An antibody Fv against a YCII-related protein from Mucor

How do you grip a surface where negative charges sit right beside oily side chains? Carboxylates give up their water reluctantly unless offered a polar partner, while hydrophobic groups call for a close fit. That is the problem posed by our site, a patch of helix and strand on a YCII-related domain-containing protein from Mucor.

Here is the target sequence, possibly a single domain of the protein: MTDKHHFMVVLHDYTDSGALDRRLSVRDKHLQGALKAESEGNLLVGGAILDNHESSKMKGSVLLLAAKSIEEIDDMIIQDPYYKAKVWEKWEVYPIKW

And here is the starting antibody Fv: VH: QVQLQESGPGLVKPSETLSLTCTVSGGPLLNAVIQLGWIRQPPGKGLEWIGSIDHKGSTNYNPSLKSRVTISVDTSKNQFSLKMNSMTAADTAVYYCARIRVTTYSFPPPRTSLYVRYWGQGTLVTVSS VL: QSALTQPPSVSGAPGQRVAISCTGSSANIGAGNDVHWYQQLPRTAPKLLIYGNSERASGVPDRFSGSQSGTSASLVITGLQPEDEADYFCQSIESSSNDLVFGTGTKVTVL

This is the structural model for those sequences.
Amino acid sequence: MTDKHHFMVVLHDYTDSGALDRRLSVRDKHLQGALKAESEGNLLVGGAILDNHESSKMKGSVLLLAAKSIEEIDDMIIQDPYYKAKVWEKWEVYPIKW
Amino acid sequence: QVQLQESGPGLVKPSETLSLTCTVSGGPLLNAVIQLGWIRQPPGKGLEWIGSIDHKGSTNYNPSLKSRVTISVDTSKNQFSLKMNSMTAADTAVYYCARIRVTTYSFPPPRTSLYVRYWGQGTLVTVSS
Amino acid sequence: QSALTQPPSVSGAPGQRVAISCTGSSANIGAGNDVHWYQQLPRTAPKLLIYGNSERASGVPDRFSGSQSGTSASLVITGLQPEDEADYFCQSIESSSNDLVFGTGTKVTVL
Repeated sequence: MTDKHHFMVVLHDYTDSGALDRRLSVRDKHLQGALKAESEGNLLVGGAILDNHESSKMKGSVLLLAAKSIEEIDDMIIQDPYYKAKVWEKWEVYPIKW
Repeated sequence: QVQLQESGPGLVKPSETLSLTCTVSGGPLLNAVIQLGWIRQPPGKGLEWIGSIDHKGSTNYNPSLKSRVTISVDTSKNQFSLKMNSMTAADTAVYYCARIRVTTYSFPPPRTSLYVRYWGQGTLVTVSS
Repeated sequence: QSALTQPPSVSGAPGQRVAISCTGSSANIGAGNDVHWYQQLPRTAPKLLIYGNSERASGVPDRFSGSQSGTSASLVITGLQPEDEADYFCQSIESSSNDLVFGTGTKVTVL
């Protein structure tokens, strides 16, 4: 069955002093995966969560995804360079209508 | 493709400590969506969850067993273990290791879904003098 | 440690429909926690059958279906086959602790 649903995912970075450096070190590889997911229709919108707009220090990510289930989203996240490099610590998944 | 295999003694004397190890192959041992656990089944009876451990090392134990159970992980060997002190005849059972899938629903109030995706084959542990 | 209540046994002829109930409380199923189901063939380990109330695990025939309502859940087997003769267990969690809680088990007999 071709029954994709829409989800909003809020991801939170680790809060140790090295987390931002790890994020920056793998960001290109992460963005390559995001472009692939976008071309496949699985990623609709992606962006960084900031501490505020003045310092613009990245603290997390927000994703708008098309997927069959929360488990599919979880599987995608644990394969992402940001999870593997200990950038993303935890996340919240919200089913949404678009 | 993911497989779990229990190893350890099949016979334990009363009052002694049971020590079992589970080896995981064909996939990651632990991550944010995986917990590792132990479940037992006395002969002819139902399933009893013993306890679980998550990727941060946090443990959760069945309250009726908590005082005598320890679960630990050895990531270098892709293994996790159960120790249960003060064994009695009532502890005779088939012991299963388990790989538990975690899903969190974030809509208030938040809740967690936990289920055993992969079971070991089980090992019979008999407590007898 | 609480348990989810299941009937000890159910039976049916080949091709018939059987249903297995799983009754919990407001602290587990009634709190909105998912119900999962396991099949245990004779002398084997359990295997995942249904997860998330109604999702079939890989390779599970569509004659197996699950549902949840209120403090209870149900596993339905349609078109009963001789190989479906097994023990079936439901499972949920206790909301306050995330402790796993299993049902008492149901033996399905194919007549």

Every structure and binding change here comes from a computer's assessment of predicted interfaces, and none is measured. H: and L: mark the antibody's heavy and light chains, numbered sequentially, and target residues have no prefix. Each variant is built on the running best and compared with it.

1. We begin with H:Y105I, H:Y115L and L:Y51H, which together are predicted to impair binding. In the starting design, the CDR-H3 tyrosines H:Y105 and H:Y115 rest against I70 and hydrogen-bond to E71, respectively, while the framework residue L:Y51 only grazes E71. Leucine cannot supply that hydrogen bond, but the variant has no reliable placement and we cannot apportion blame. We keep the starting design.

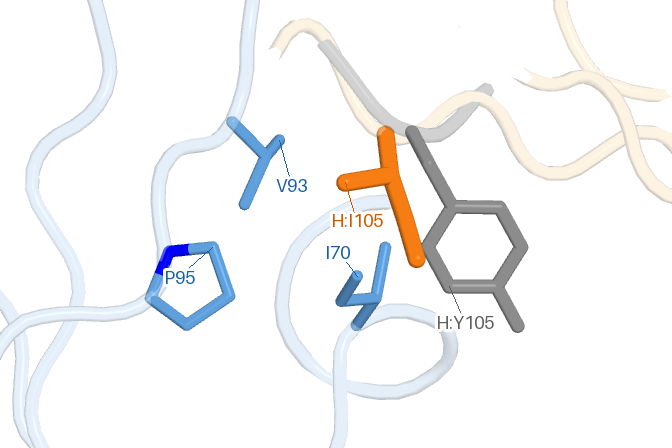
H:Y105I near I70, V93 and P95, with the old side chain gray, the new one orange and target residues blue, as in all the close-ups. The close-ups each come from a single predicted structure, whose polar contacts are dashed; the text counts only contacts that most of the models share.

2. With H:S106T, computed binding goes down. This CDR-H3 serine lies against E92 and Y94 and hydrogen-bonds to the backbone of V93. Threonine keeps the hydroxyl, yet its docking is uncertain. Perhaps a branch so near the backbone fits poorly against the target strand.

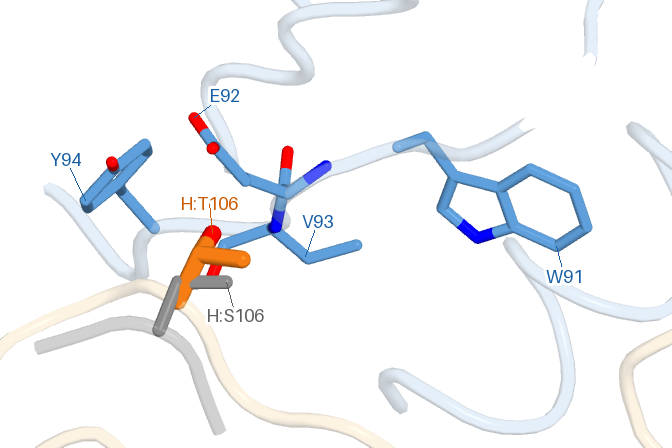
H:S106T, overlaid on the earlier pose, beside W91, E92, V93 and Y94.

3. At the same position, H:S106R is predicted to impair binding severely. You might expect arginine to pair with E92, but no convincing complex emerges. Its long, charged side chain may be hard to accommodate where serine met the strand. The starting design still stands.

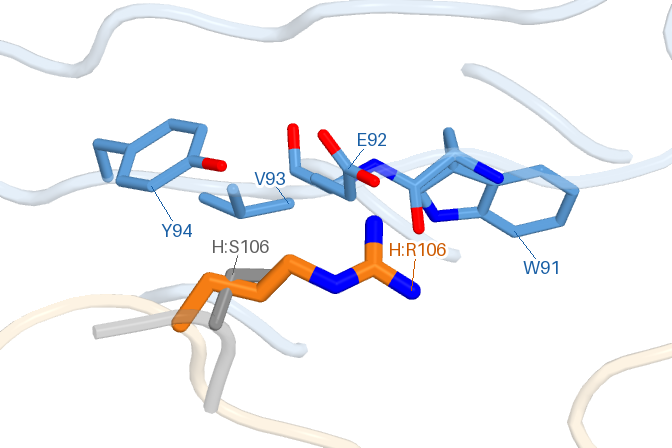
H:S106R, overlaid on the earlier pose, beside W91, E92, V93 and Y94.

4. Combine H:K56R, H:R101K and H:Y115L, and predicted binding is greatly reduced. H:K56 in CDR-H2 forms a salt bridge with E89, and H:R101 in CDR-H3 links D75 to the backbone of E71. Both swaps preserve charge but alter reach and hydrogen-bond geometry, while leucine removes the hydroxyl facing E71. Any of these could explain the unsettled pose, and none is retained.

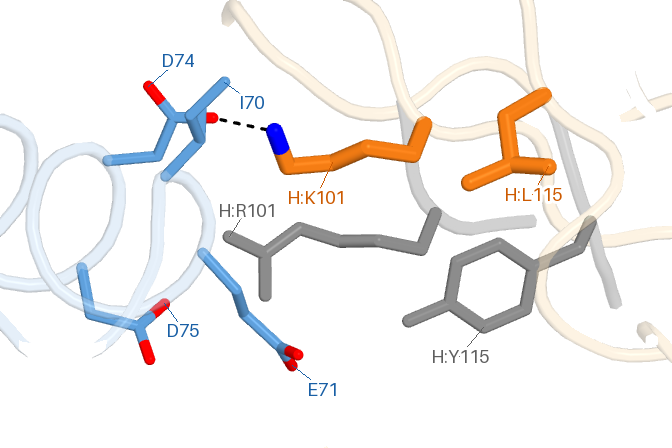
H:R101K and H:Y115L with I70, E71, D74 and D75.

5. On its own, H:Y115K is predicted to improve binding. Tyrosine touched E71 and gave it a neutral hydrogen bond, whereas lysine forms a salt bridge. A flexible, positive side chain plausibly suits this helix carboxylate better. The variant becomes the running best.

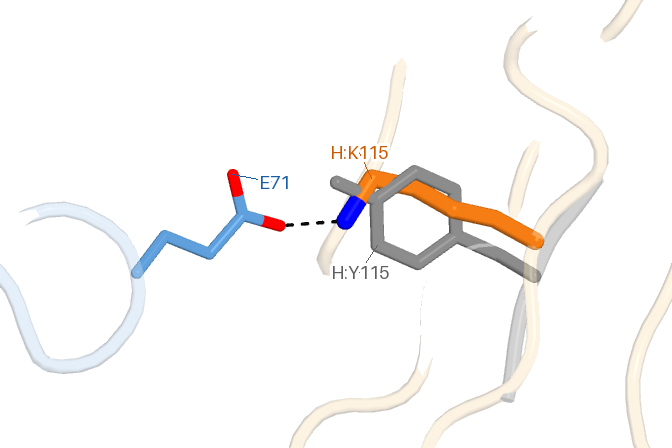
H:Y115K with E71.

6. Now H:Y105I returns alone, and predicted binding is reduced. Isoleucine still lies against I70, just as tyrosine did, so the contacts offer little explanation. A broad ring may cover I70 better than a short, branched chain. Tyrosine stays.

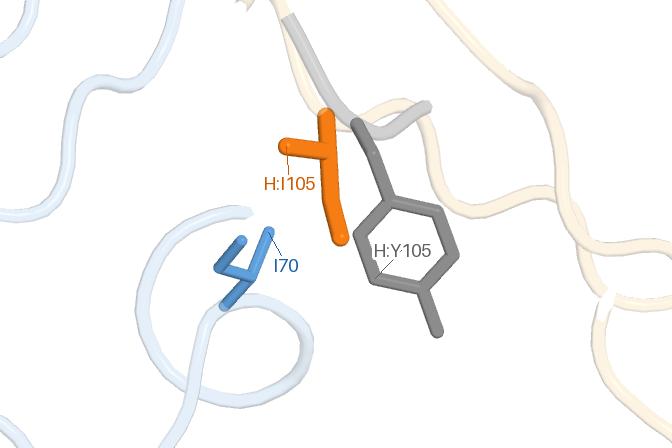
H:Y105I with I70.

7. Moving to CDR-H1, H:A32V sends computed binding down. Alanine nestles against Y83 and W91, with its backbone hydrogen-bonded to Y83. Valine touches both rings but loses that bond. Its neighbours let go too, H:N31 of I78 and Y83, and H:V33 of W91. The added bulk seems to displace the loop, and we keep alanine.

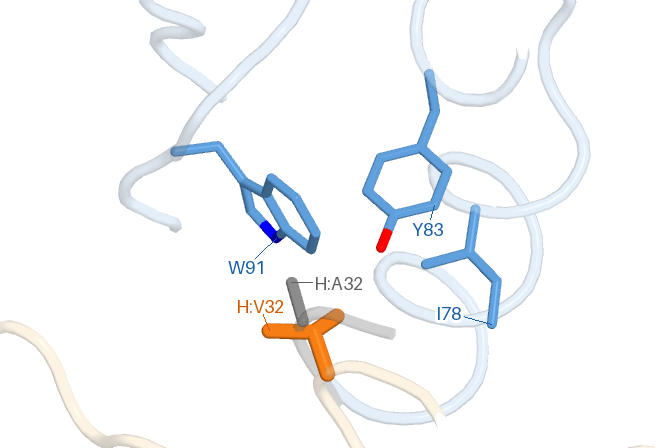
H:A32V among I78, Y83 and W91.

8. Computed binding goes down sharply with H:R101S. Arginine makes a salt bridge to D75 and a hydrogen bond to the E71 backbone. Serine has neither the charge nor the reach for that job, and the model finds no dependable pose. We infer that the arginine is an anchor, and it remains.

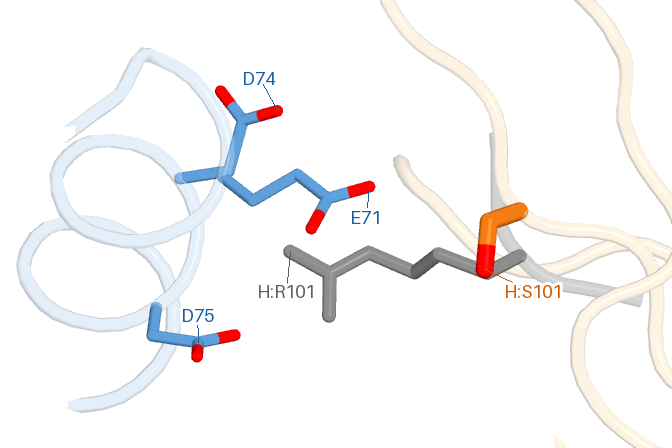
H:R101S near E71, D74 and D75.

9. For H:T103W, in CDR-H3, predicted binding is much reduced. Threonine sits against I70. Tryptophan offers more hydrophobic surface, but the antibody no longer docks convincingly, probably because the indole lacks room beside the helix. Threonine stays.

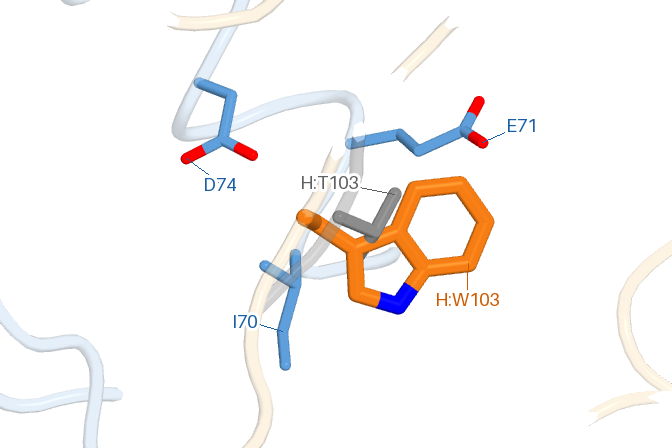
H:T103W, overlaid on the earlier pose, near I70, E71 and D74.

10. Together, H:A32Q, H:V33Y and H:R117N are predicted to impair binding heavily. H:A32 meets Y83 and W91, and H:V33 meets D74, I78 and W91, so enlarging both could crowd CDR-H1. Meanwhile, asparagine removes a salt bridge that H:R117, in CDR-H3, makes with E71. The resulting placement is unreliable, the causes are inseparable, and we drop the set.

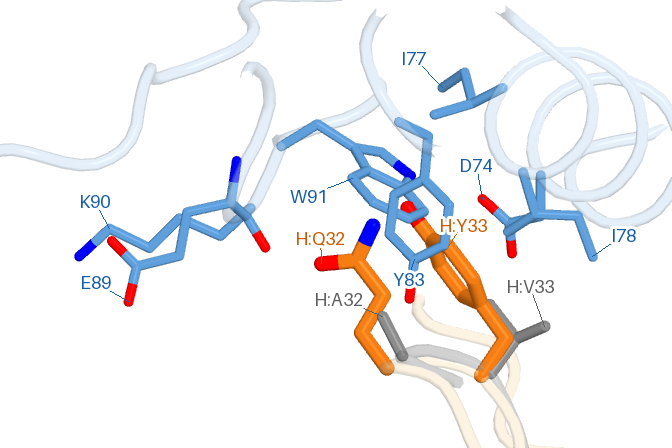
H:V33Y and H:A32Q, overlaid on the earlier pose, near D74, I78, Y83 and W91.

11. Next is H:R117Q, and predicted binding is improved. Arginine's salt bridge to E71 disappears, and glutamine makes no lasting target contact, so the contacts alone do not explain the gain. Possibly, with H:K115 already paired to E71 and H:R101 nearby, another positive charge costs more than it returns. This is our new running best.

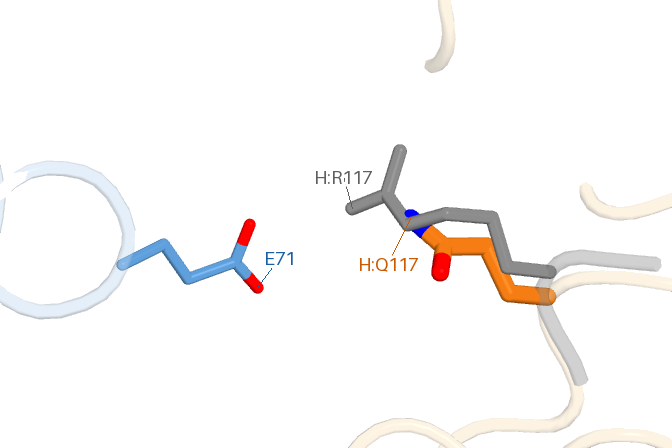
H:R117Q with E71.

12. With H:S106Q, H:F107T and H:T112I, all in CDR-H3, computed binding goes up. Glutamine still lies against E92 and Y94 but lacks serine's hydrogen bond to V93. The other positions have no persistent target contact before or after. A change in loop shape could be responsible, though the contacts do not tell us, and no single mutation earns the credit. All three are carried forward.

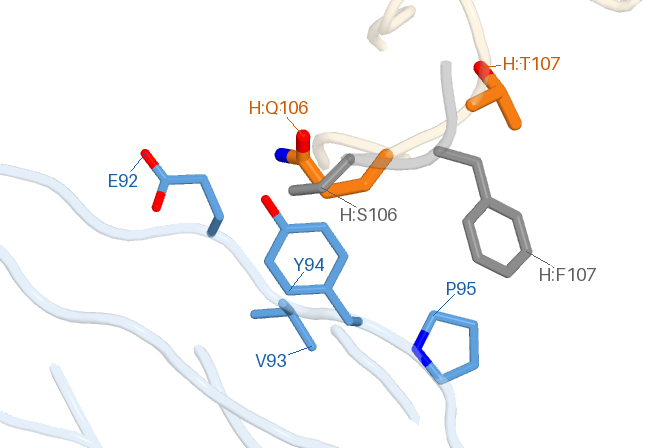
H:S106Q and H:F107T near E92, V93, Y94 and P95.

13. Back in CDR-H1, H:N31W is predicted to impair binding. Asparagine touches both I78 and Y83, but tryptophan retains only I78. The large ring apparently cannot settle where the compact amide does, so we keep asparagine.

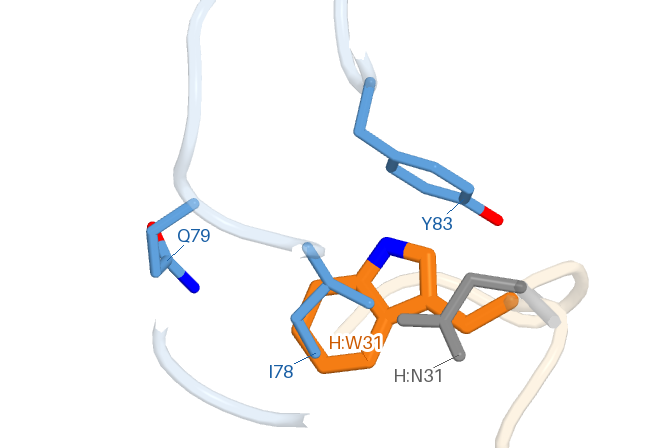
H:N31W near I78, Q79 and Y83.

14. Next door, H:V33D brings computed binding down steeply. Valine rests against D74, I78 and W91, whereas the aspartate variant cannot be placed with any assurance. A carboxylate here would likely be repelled by D74 and shed water against hydrophobic neighbours without compensation. Valine stays.

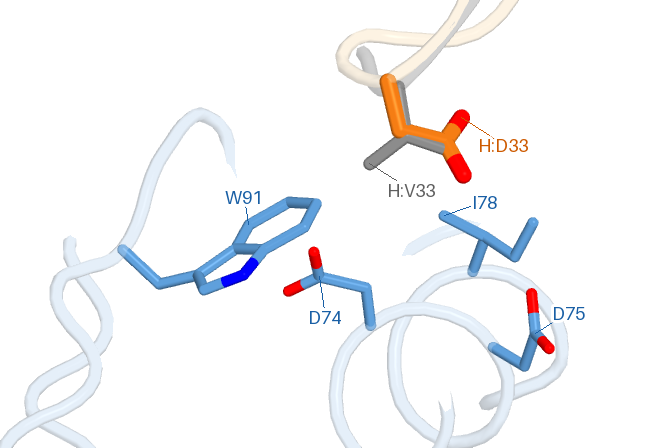
H:V33D, overlaid on the earlier pose, among D74, D75, I78 and W91.

15. When H:R101S, H:Y105F and H:Q106F arrive together, predicted binding is strongly reduced. The residues they replace engage E71 and D75, I70, and E92 and Y94, respectively, and no trustworthy arrangement takes their place. H:R101S was very costly alone and may suffice as the cause, so we learn little about either phenylalanine. The running best holds.

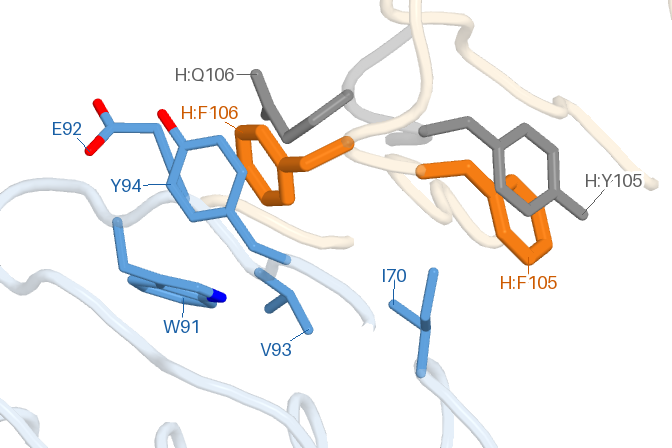
H:Q106F and H:Y105F, overlaid on the earlier pose, near I70, E92, V93 and Y94.

16. With H:T104R, predicted binding is essentially unchanged. Threonine and arginine alike only brush I70, which suggests that this CDR-H3 side chain points largely away from the interface. The added charge finds no partner, and the mutation is not adopted.

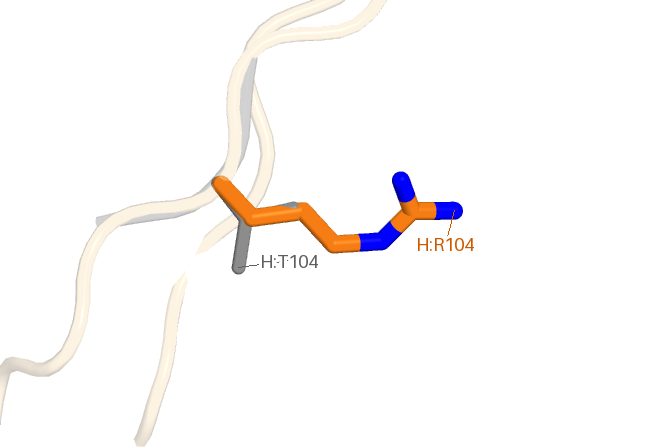
H:T104R, with no target residue close enough to draw.

17. H:N31T, H:A32S and H:Y105L are jointly predicted to impair binding greatly. Threonine scarcely reaches I78 and Y83, and serine keeps the backbone bond to Y83 but loses alanine's packing on Y83 and W91. Leucine touches I70 and now P95. Elsewhere, H:T103 gains contact with E71, and H:Q106 meets V93 and bonds to it backbone to backbone. These gains apparently fail to offset a looser CDR-H1, though we cannot separate the mutations' effects.

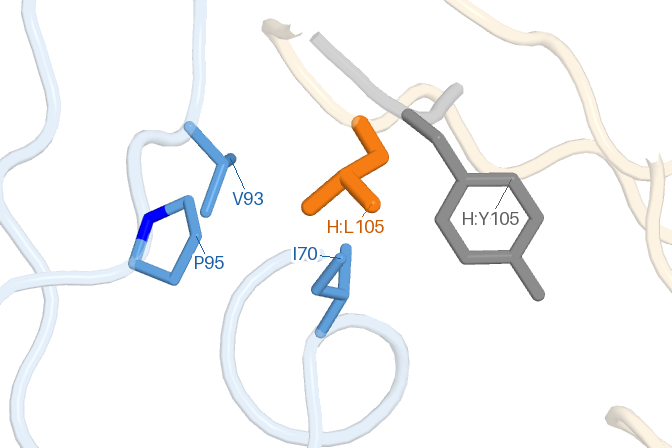
H:Y105L near I70, V93 and P95.

The overall best is therefore variant 12, carrying H:S106Q, H:F107T, H:T112I, H:Y115K and H:R117Q. Its interface is modelled with confidence, and its predicted binding is greatly improved over the start.

Here is its sequence: VH: QVQLQESGPGLVKPSETLSLTCTVSGGPLLNAVIQLGWIRQPPGKGLEWIGSIDHKGSTNYNPSLKSRVTISVDTSKNQFSLKMNSMTAADTAVYYCARIRVTTYQTPPPRISLKVQYWGQGTLVTVSS VL: QSALTQPPSVSGAPGQRVAISCTGSSANIGAGNDVHWYQQLPRTAPKLLIYGNSERASGVPDRFSGSQSGTSASLVITGLQPEDEADYFCQSIESSSNDLVFGTGTKVTVL

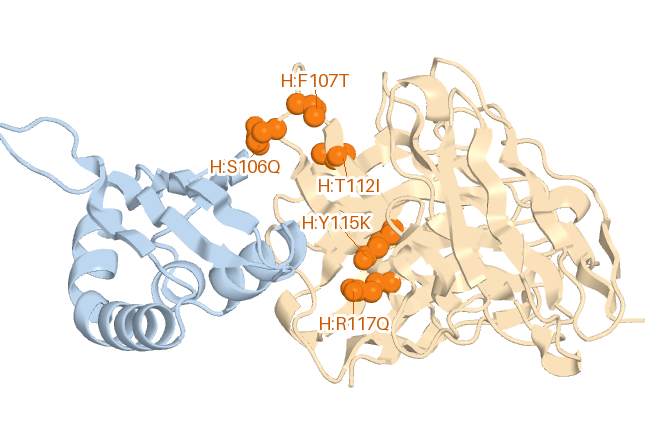
The final complex, with the target pale blue, the antibody pale orange and side chains that differ from the start as orange spheres.

So what does this target want? For its acidic residues, the predictions favor well-placed positive charges: H:R101 reaching D75 and the E71 backbone, and H:K115 pairing with E71. H:K56 pairs with E89, although it is never varied alone. More charge is not automatically useful, since neutral glutamine is preferred to arginine at H:117.

Against I78, Y83 and W91, the predictions favor compact CDR-H1 residues: H:N31, H:A32 with its backbone bond to Y83, and hydrophobic H:V33. At I70, they favor modest H:T103 beside aromatic H:Y105. Along E92 and Y94, neutral, polar serine or glutamine serves at H:106, the latter tested only alongside other mutations.

What they disfavor is extra bulk at H:31, H:32 or H:103, an acid at H:33, isoleucine at H:105, threonine or arginine at H:106, and giving up the arginine at H:101.